The site on this target, a nucleoid-associated protein from Planctomycetia, posed a mixed chemical problem. A largely nonpolar helical surface, rich in alanine, lay beside a strand and a loop carrying a proline and an aspartate. A binder had to cover the nonpolar surface without cutting nearby polar groups off from water and leaving them unpaired.

Target sequence: MFGSLKNIGALTSLLGKREQIAKSVEKVLATLDQRRITVNAPDGSVTVVANGKSQVVSVSLAPAALAAAGSDEQARAALERTIAGAMAAAQVRAMEIARQEAQKEADALGVPELLSSIPGLIKK

Starting nanobody (VHH): QVQLQESGGGLVQAGGSLRLSCAASGNISSLQIVGWYRQAPGKERELVASISALGITNYADSVKGRFTISRDNAKNTVYLQMNSLKPEDTAVYYCAALKYYVYTSDWLSADDMNYWGQGTQVTVSS

The two are predicted to dock like this:
């Protein structure tokens, strides 16, 4: 037994809050794993799909883009830049969605420190 | 940062031709899309033609077969060759460019463009 009721109450509250945050982090991460973000290049050449954890799950190339890249080195370089740009855009959107999902969970539980408890969410 | 400057506008009789030029102050091959928009009095700005860094072109139905968009990376310039001009083609023509990808829509709208030129007047007399 601790020496005073103040110390016991403070420790119990900290442990309960830590457990609640840990379970909420698990819930958010599982939700993000299932989300799908689709990004299309504006000329229709490239489509990238990522999940809410910024992991690319597919890349699709249009036949016209493959034809252009196969016979023209400048078109090939442009396609490579388009793919890289589409991946970056998907990552940005995944981060925005991840922040929104975490904010929604934080609001529902009254736990504002949830956003700072998810690795890479805000600072990435 | 990219600056776009249009040239080649003017007055022309119906059936005539003009070539618009859009000179870019940066490396034009870094632009995802360069396009021409036009706005007639009392109408909304509409896409006329666009060309991507891959060379993929798109044309409004009203100009297909009459207008040709092309690009010259060495001169950092995009051209719009306008043939068989009609009075309905009378408008201010704007060059616009997209450096960043827009990934939420099947349609590339004027609101998505990062850079705009100041416009050049094309007037087609009957």
């Amino acid at each position: 037994m601790f020496g005073s009721l103040k110390n016991i109450g403070a420790l119990t509250s900290l442990l309960g809050k830590r457990e609640q945050i840990a379970k909420s982090v698990e819930k958010v991460l599982a939700t993000l794993d299932q989300r799908r973000i689709t990004v299309n290049a504006p000329d229709g050449s490239v489509t990238v799909v990522a999940n809410g954890k910024s992991q690319v799950v597919s890349v699709s190339l249009a036949p016209a883009a493959l034809a252009a890249a196969g016979s023209d080195e400048q078109a090939r370089a442009a396609l490579e830049r388009t793919i890289a740009g589409a991946m970056a855009a998907a990552q940005v959107r995944a981060m925005e969605i991840a922040r929104q999902e975490a904010q929604k969970e934080a609001d529902a539980l009254g736990v504002p420190e949830l956003l700072s408890s998810i690795p890479g969410l805000i600072k990435k | 940062q990219v600056q776009l400057q249009e040239s080649g506008g003017g007055l022309v009789q119906a059936g005539g031709s003009l070539r618009l030029s859009c000179a870019a102050s940066g490396n034009i091959s870094s632009l995802q899309i360069v396009g021409w928009y036009r706005q007639a009095p009392g109408k909304e700005r509409e896409l006329v033609a666009s060309i991507s860094a891959l060379g993929i072109t798109n044309y409004a139905d009203s100009v297909k077969g009459r207008f040709t968009i092309s690009r010259d990376n060495a001169k950092n310039t995009v051209y719009l060759q306008m043939n068989s001009l009609k009075p309905e083609d009378t408008a201010v023509y704007y060059c616009a460019a997209l450096k960043y990808y827009v990934y939420t829509s099947d349609w590339l709208s004027a609101d998505d463009m990062n850079y705009w030129g100041q416009g050049t007047q094309v007037t087609v007399s009957s």

All structures and effects described here were computed by a predictive model, not measured. Numbering runs sequentially along each chain rather than by an antibody scheme, and mutations always belong to the binder.

In the starting model, binder residues I33, L98, Y101 and L108 gathered around target P42, with Y101 also reaching target G85. In CDR2, S52 and I56 met target D43, while L54 rested on target A75 and L79. Binder S29 made a backbone hydrogen bond with target R81, and framework N73 hydrogen-bonded to target Q74.

## Trial 1: positions 54 and 104

L54Y with T104R was predicted to diminish binding, so the starting design remained the current lead. Binder L54 had lain against target A75 and L79, whereas T104 had no stable partner. Tyrosine may have been too bulky for that patch, but the variant could not be placed reliably, and neither mutation was tested alone.

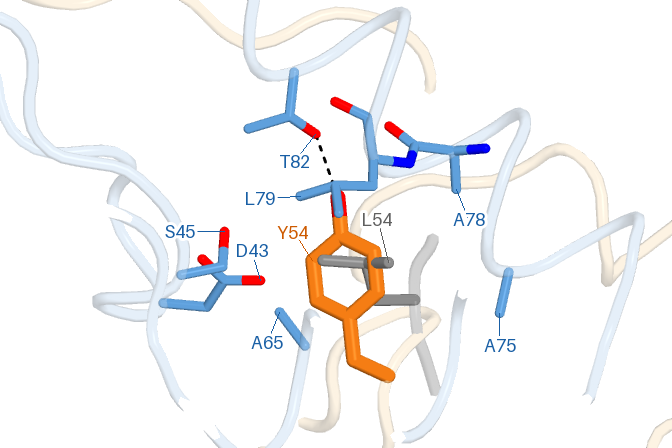
L54Y near target A75, A78 and L79, with the old side chain in gray, the new one in orange and target residues in blue. Dashes in these pictures mark polar contacts in a single prediction; a bond that most other predictions lack is treated as absent in the text.

## Trial 2: positions 56 and 101

With I56Q and Y101R, predicted binding was far weaker. Binder I56 had touched target D43, and Y101 had covered target P42 and G85. Both replacements were more polar and flexible, plausibly a poor trade for firm packing, although no trustworthy arrangement emerged to show it.

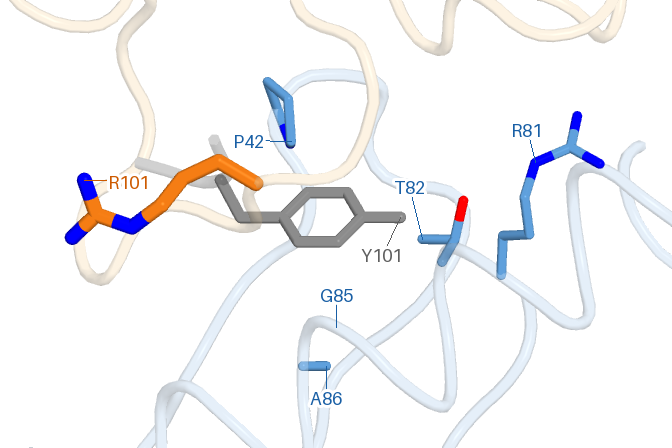
Y101R beside target P42, T82 and G85.

## Trial 3: positions 29 and 55

S29N and G55R were predicted to boost binding, and the variant became the current lead. Binder R55 formed a salt bridge with target D72, where glycine had made no lasting contact. N29 only grazed target Q74 and R81, losing serine's backbone hydrogen bond to the latter. The new charge pair was a plausible source of the gain, but it was not isolated.

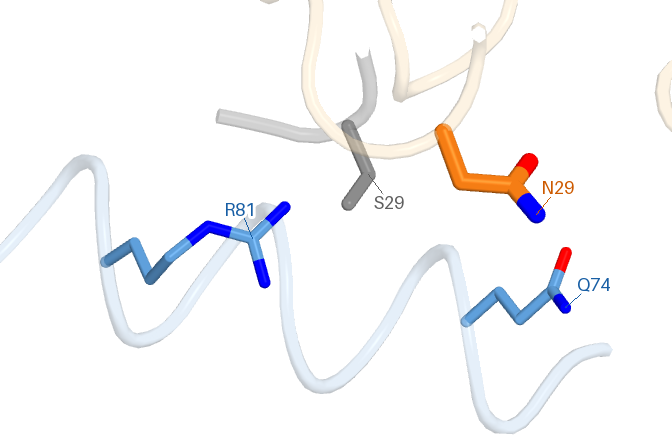
S29N beside target Q74 and R81.

## Trial 4: positions 54 and 103

L54I with Y103F left predicted binding about the same and was not kept. Binder position 54 retained target A78 and L79 while trading A75 for A65. F103 covered target V39, A41, G85, A86 and A89 as tyrosine had, losing only P42. This suggested that the ring mattered more there than the hydroxyl.

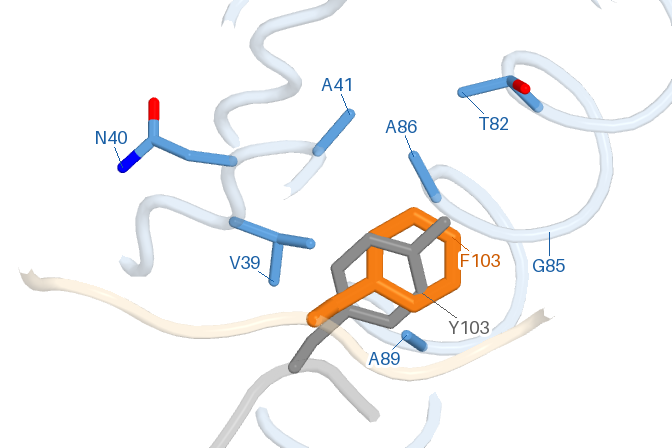
Y103F among target V39, A41, G85, A86 and A89.

## Trial 5: positions 98 and 107

The L98A and W107Y variant outperformed the current lead in silico and replaced it. Binder L98 had only brushed target P42, and A98, W107 and Y107 all lacked steady contacts. Elsewhere, binder N29 settled against target Q74 and binder Q32 gained a hydrogen bond to target T82, while binder I33 and N73 lost target P42 and Q74, respectively. The smaller side chains may have helped indirectly, by letting the loops resettle.

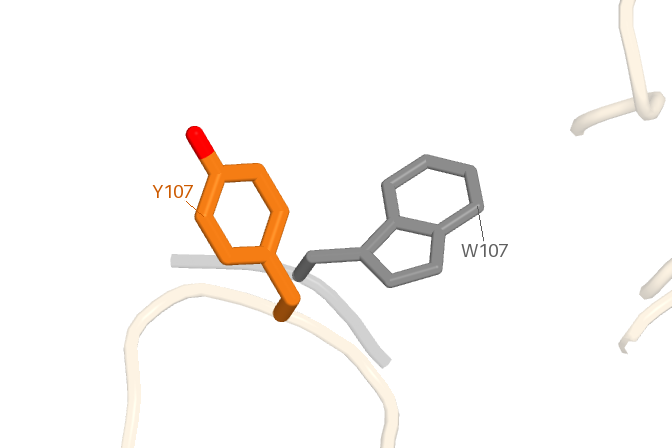
W107Y, with no target residue close enough to draw.

## Trial 6: positions 29 and 101

N29E plus Y101H gave a design predicted to bind more weakly. Binder E29 kept the hydrogen bond to target Q74 but no longer packed against it. Y101 had contacted target A41, P42 and T82 and hydrogen-bonded to D43, whereas histidine scarcely reached P42. The binder shifted, bringing its I33 and Y103 onto target P42 and breaking the bond from Q32 to target T82. The smaller ring probably could not span the same surface.

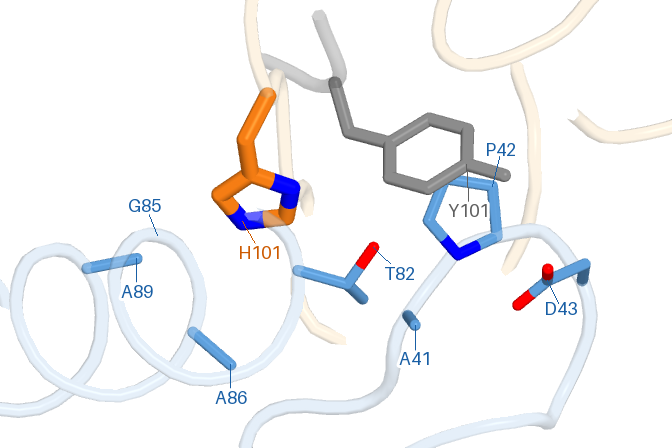
Y101H near target A41, P42, D43 and T82.

## Trial 7: positions 52 and 54

S52P with L54I underperformed by a wide margin in silico, yielding no reliable binding geometry. Binder S52 had hydrogen-bonded to target D43, and L54 had touched target A75 and L79. Because L54I had been tolerated in trial 4, suspicion fell on proline, which has no hydroxyl to offer a carboxylate and also restricts the backbone.

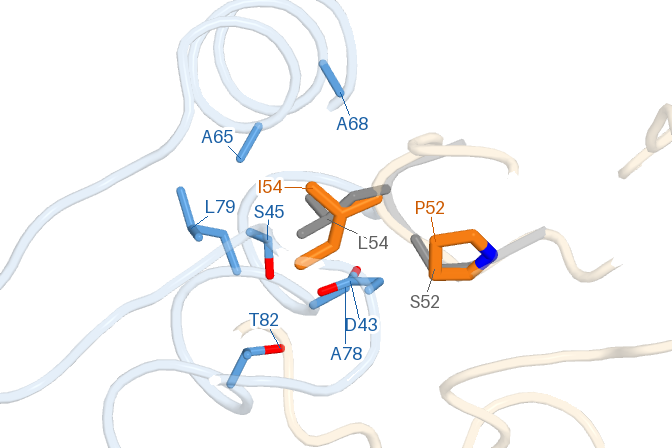
L54I and S52P, laid onto the earlier design's pose, near target D43, S45, A65 and L79.

## Trial 8: positions 29 and 101

N29Y and Y101K were predicted to diminish binding sharply. Binder Y29 still lay on target Q74, replacing asparagine's hydrogen bond there with one to target D72 and a backbone bond with R81. K101, however, kept just a glancing contact with target P42 from tyrosine's whole network. As the binder moved, its Q32 and I33 met target P42 and its V102 met target V39, but Y103 left target V39 and A41, and Q32 lost its bond to target T82. The new contacts apparently could not make up for disturbing both tyrosine sites.

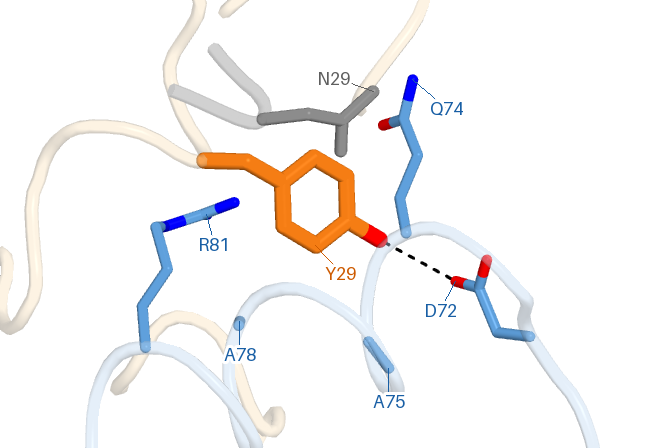
N29Y beside target D72, Q74 and R81.

## Trial 9: positions 29, 54, 56 and 101

Predicted binding was much weaker with N29F, L54M, I56Q and Y101K. The original residues had engaged target Q74, the A75 and L79 patch, the surface from D43 and S45 across to A64 and A65, and the loop around P42. With so much altered and no dependable model of the complex, the cause could not be assigned, though I56Q and Y101K had each appeared in an earlier large loss.

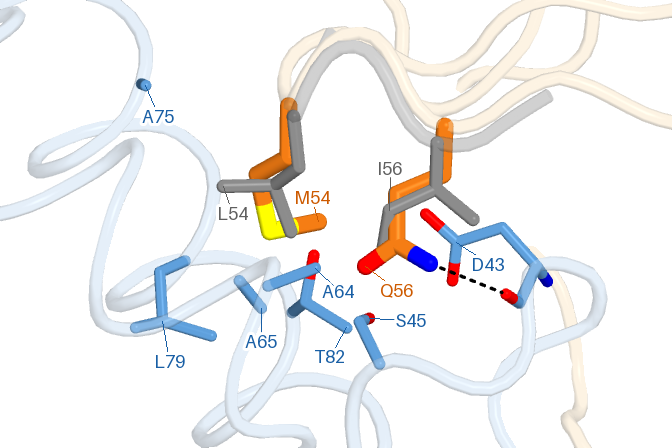
L54M and I56Q near target D43, S45, A64, A65, A75 and L79.

## Trial 10: positions 54 and 103

The design carrying L54F and Y103R was predicted to bind far more weakly, and its placement was uncertain. Binder Y103 had stretched from target V39, N40 and A41 to G85, A86 and A89. Small helical residues like these leave a flat surface that suits a ring and offers little to a charge. Arginine was therefore a likely mismatch, though phenylalanine may also have crowded leucine's place on target A75 and L79.

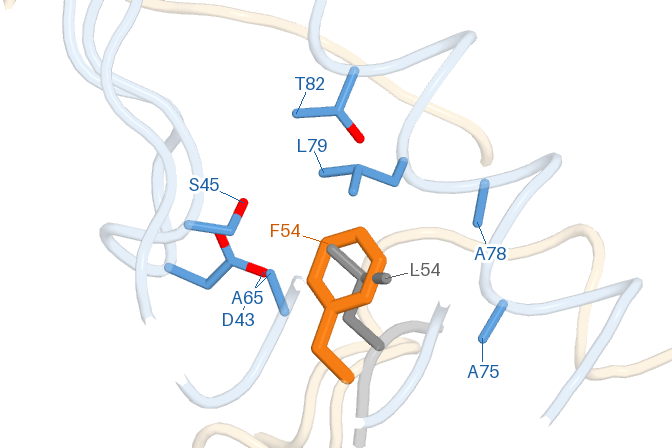
L54F near target A65, A75, A78 and L79.

## Trial 11: positions 29, 52, 54 and 55

Together, N29A, S52P, L54I and R55P greatly underperformed the current lead in silico. They removed the side chains that had hydrogen-bonded to target Q74 and D43 and paired with D72, and reshaped the one on A75 and L79. Two prolines might also have distorted CDR2, but the modelled complex was too uncertain to tell.

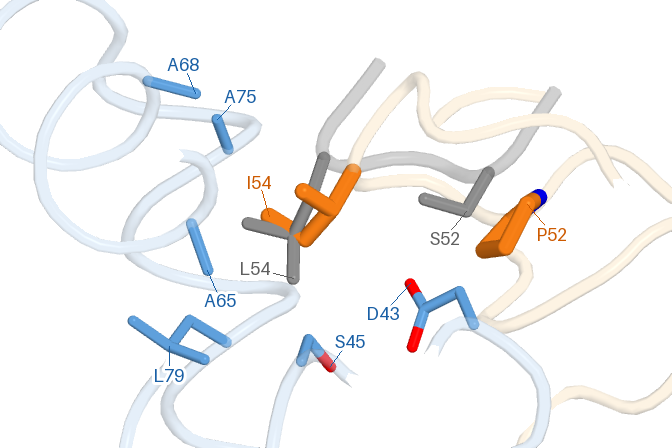
L54I and S52P near target D43, S45, A75 and L79.

## Trial 12: positions 29, 52, 55 and 108

N29R, S52D, R55Y and L108Y were predicted to diminish binding severely. These positions had contacted target Q74, D43, D72 and P42, respectively, and no credible arrangement was found after the change. Aspartate at binder position 52 would have faced the like charge of target D43, making repulsion one reasonable explanation among several.

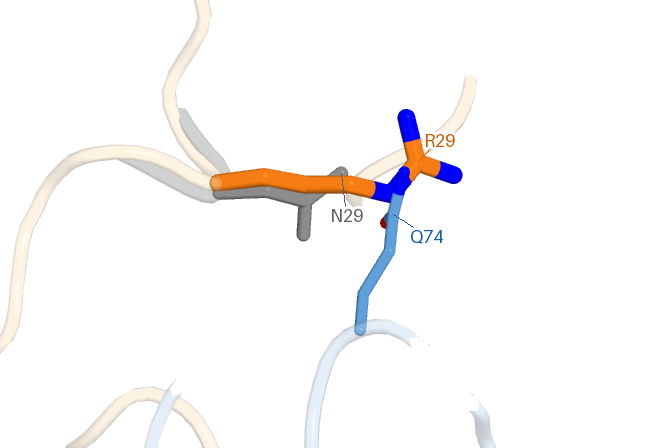
N29R, laid onto the earlier design's pose, beside target Q74.

## Trial 13: positions 102 and 110

With V102S and A110P, the binder was predicted to bind more tightly, and both mutations were carried forward. Neither position touched the target consistently before or after. Binder Y103 gained a hydrogen bond to the backbone of target A86, while Y101 lost contact with target T82. A change in the shape or stiffness of CDR3 was possible, but direct contacts did not explain the gain.

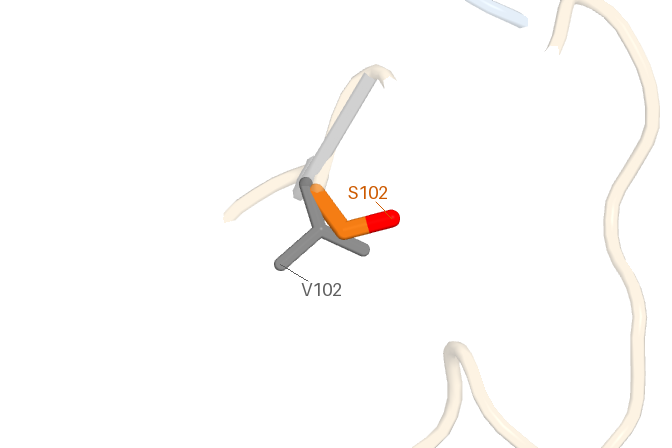
V102S, with no target residue near enough to be shown.

## Trial 14: positions 52 and 103

S52Y combined with Y103E made predicted binding far weaker and left the binder without a well-defined position. Besides covering its mostly nonpolar patch, binder Y103 had hydrogen-bonded to the backbone of target T82 and A86 and made a backbone bond with R93. Glutamate would have put a charge in place of that ring, and tyrosine was probably too long to reproduce serine's bond to target D43.

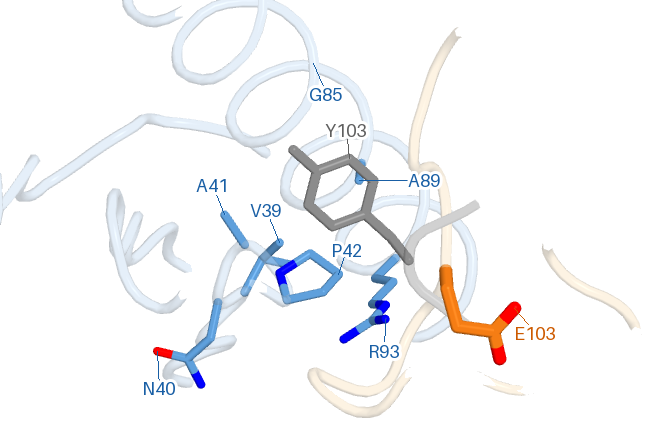
Y103E, laid onto the earlier design's pose, near target V39, A41, G85, A89 and R93.

## Trial 15: positions 52 and 101

The S52F and Y101M variant underperformed heavily in silico. Binder F52 lay against target P42 and D43 but lacked serine's hydrogen bond. M101 touched target P42, D43 and T82, where tyrosine in the current lead had touched only P42. Meanwhile, binder I56 lost target S45 and A64, and binder L108 lost target P42. Extra packing at the mutated positions seemed a poor exchange for a polar bond and the neighbors' contacts.

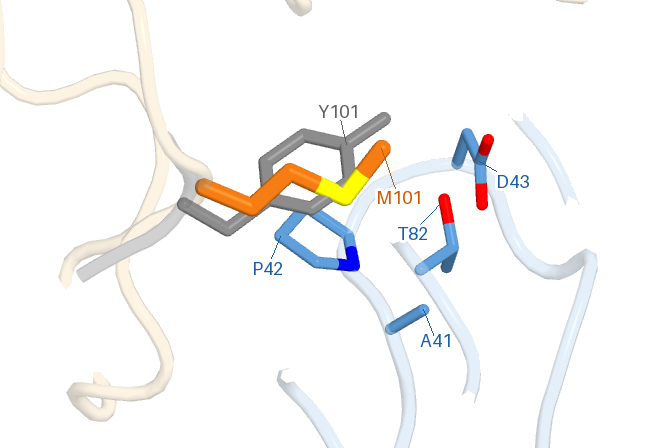
Y101M beside target A41, P42, D43 and T82.

## Trial 16: positions 32 and 111

Predicted binding was essentially unchanged by Q32L and D111S, so the current lead stood. Binder L32 traded glutamine's hydrogen bond to target T82 for packing against A78 and R81, while position 111 stayed uninvolved. Binder S30 gained a backbone bond with target R81, and Y101 regained target T82, but L54 lost target A78 and Y103 lost its bond to target A86. These changes may have cancelled out.

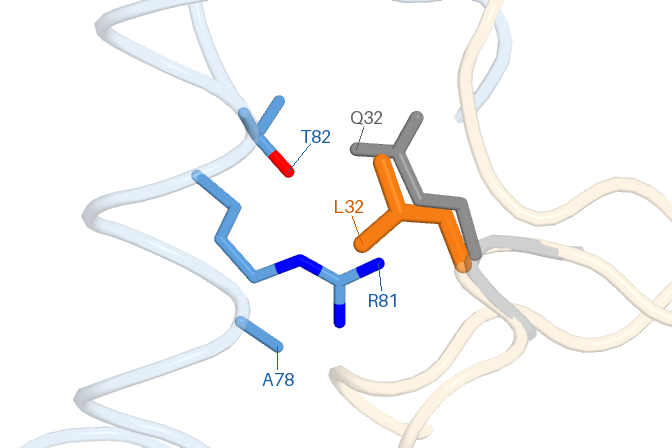
Q32L beside target A78, R81 and T82.

## Trial 17: positions 32, 55, 100 and 106

Q32L, R55D, Y100T and D106P were predicted to boost binding, and all were kept. Binder L32 again exchanged target T82 for A78 and R81. Positions 55 and 100 had no stable contacts before or after, as the R55 salt bridge had already lapsed, and P106 gave up aspartate's hydrogen bond and packing with target N40.

Backbone bonding with target R81 passed from binder N29 to S30 and K99. Binder L54 swapped target A78 for A65, and I56 lost target A64. Since Q32L had brought no gain alongside D111S, the other mutations probably contributed, perhaps through loop shape, but the contacts did not show how.

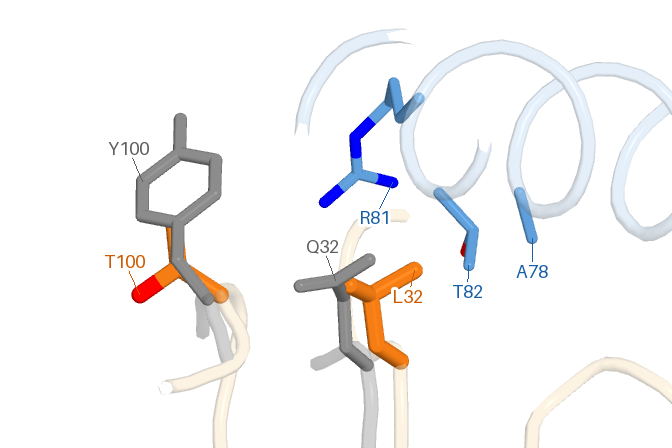
Q32L and Y100T, shown with target A78, R81 and T82.

## What the predictions favored

The design from trial 17 was the best overall, with far stronger predicted binding than the start. It differed by S29N, Q32L, G55D, L98A, Y100T, V102S, D106P, W107Y and A110P, and its interface was modelled with confidence.

Final sequence: QVQLQESGGGLVQAGGSLRLSCAASGNINSLLIVGWYRQAPGKERELVASISALDITNYADSVKGRFTISRDNAKNTVYLQMNSLKPEDTAVYYCAAAKTYSYTSPYLSPDDMNYWGQGTQVTVSS

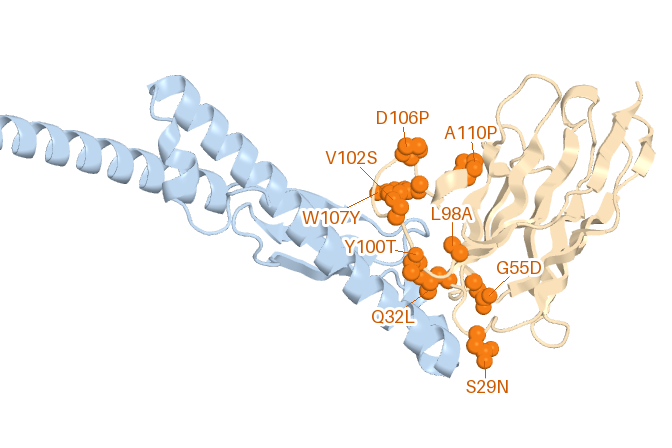
The whole final complex, with the target in pale blue, the binder in pale orange and side chains that differ from the start as orange spheres.

The predictions favored an aromatic ring at binder position 103 over target V39, A41, G85, A86 and A89, and tyrosine at 101 against target P42, supported by binder Y107 and L108. In CDR2, they favored a small hydrogen-bond donor, S52, facing target D43, with aliphatic I56 alongside and leucine, or possibly isoleucine, at 54 against target L79 and nearby alanines. In CDR1, N29 supplied a polar partner for target Q74, and L32 covered target A78 and R81.

Every variant that replaced binder S52, I56 or Y101, put an aromatic ring at 54 or put a charge at 103 was predicted to bind more weakly, although each carried other mutations too. The predictions thus favored avoiding those changes and adjusting the edges of the interface and the surrounding loops instead.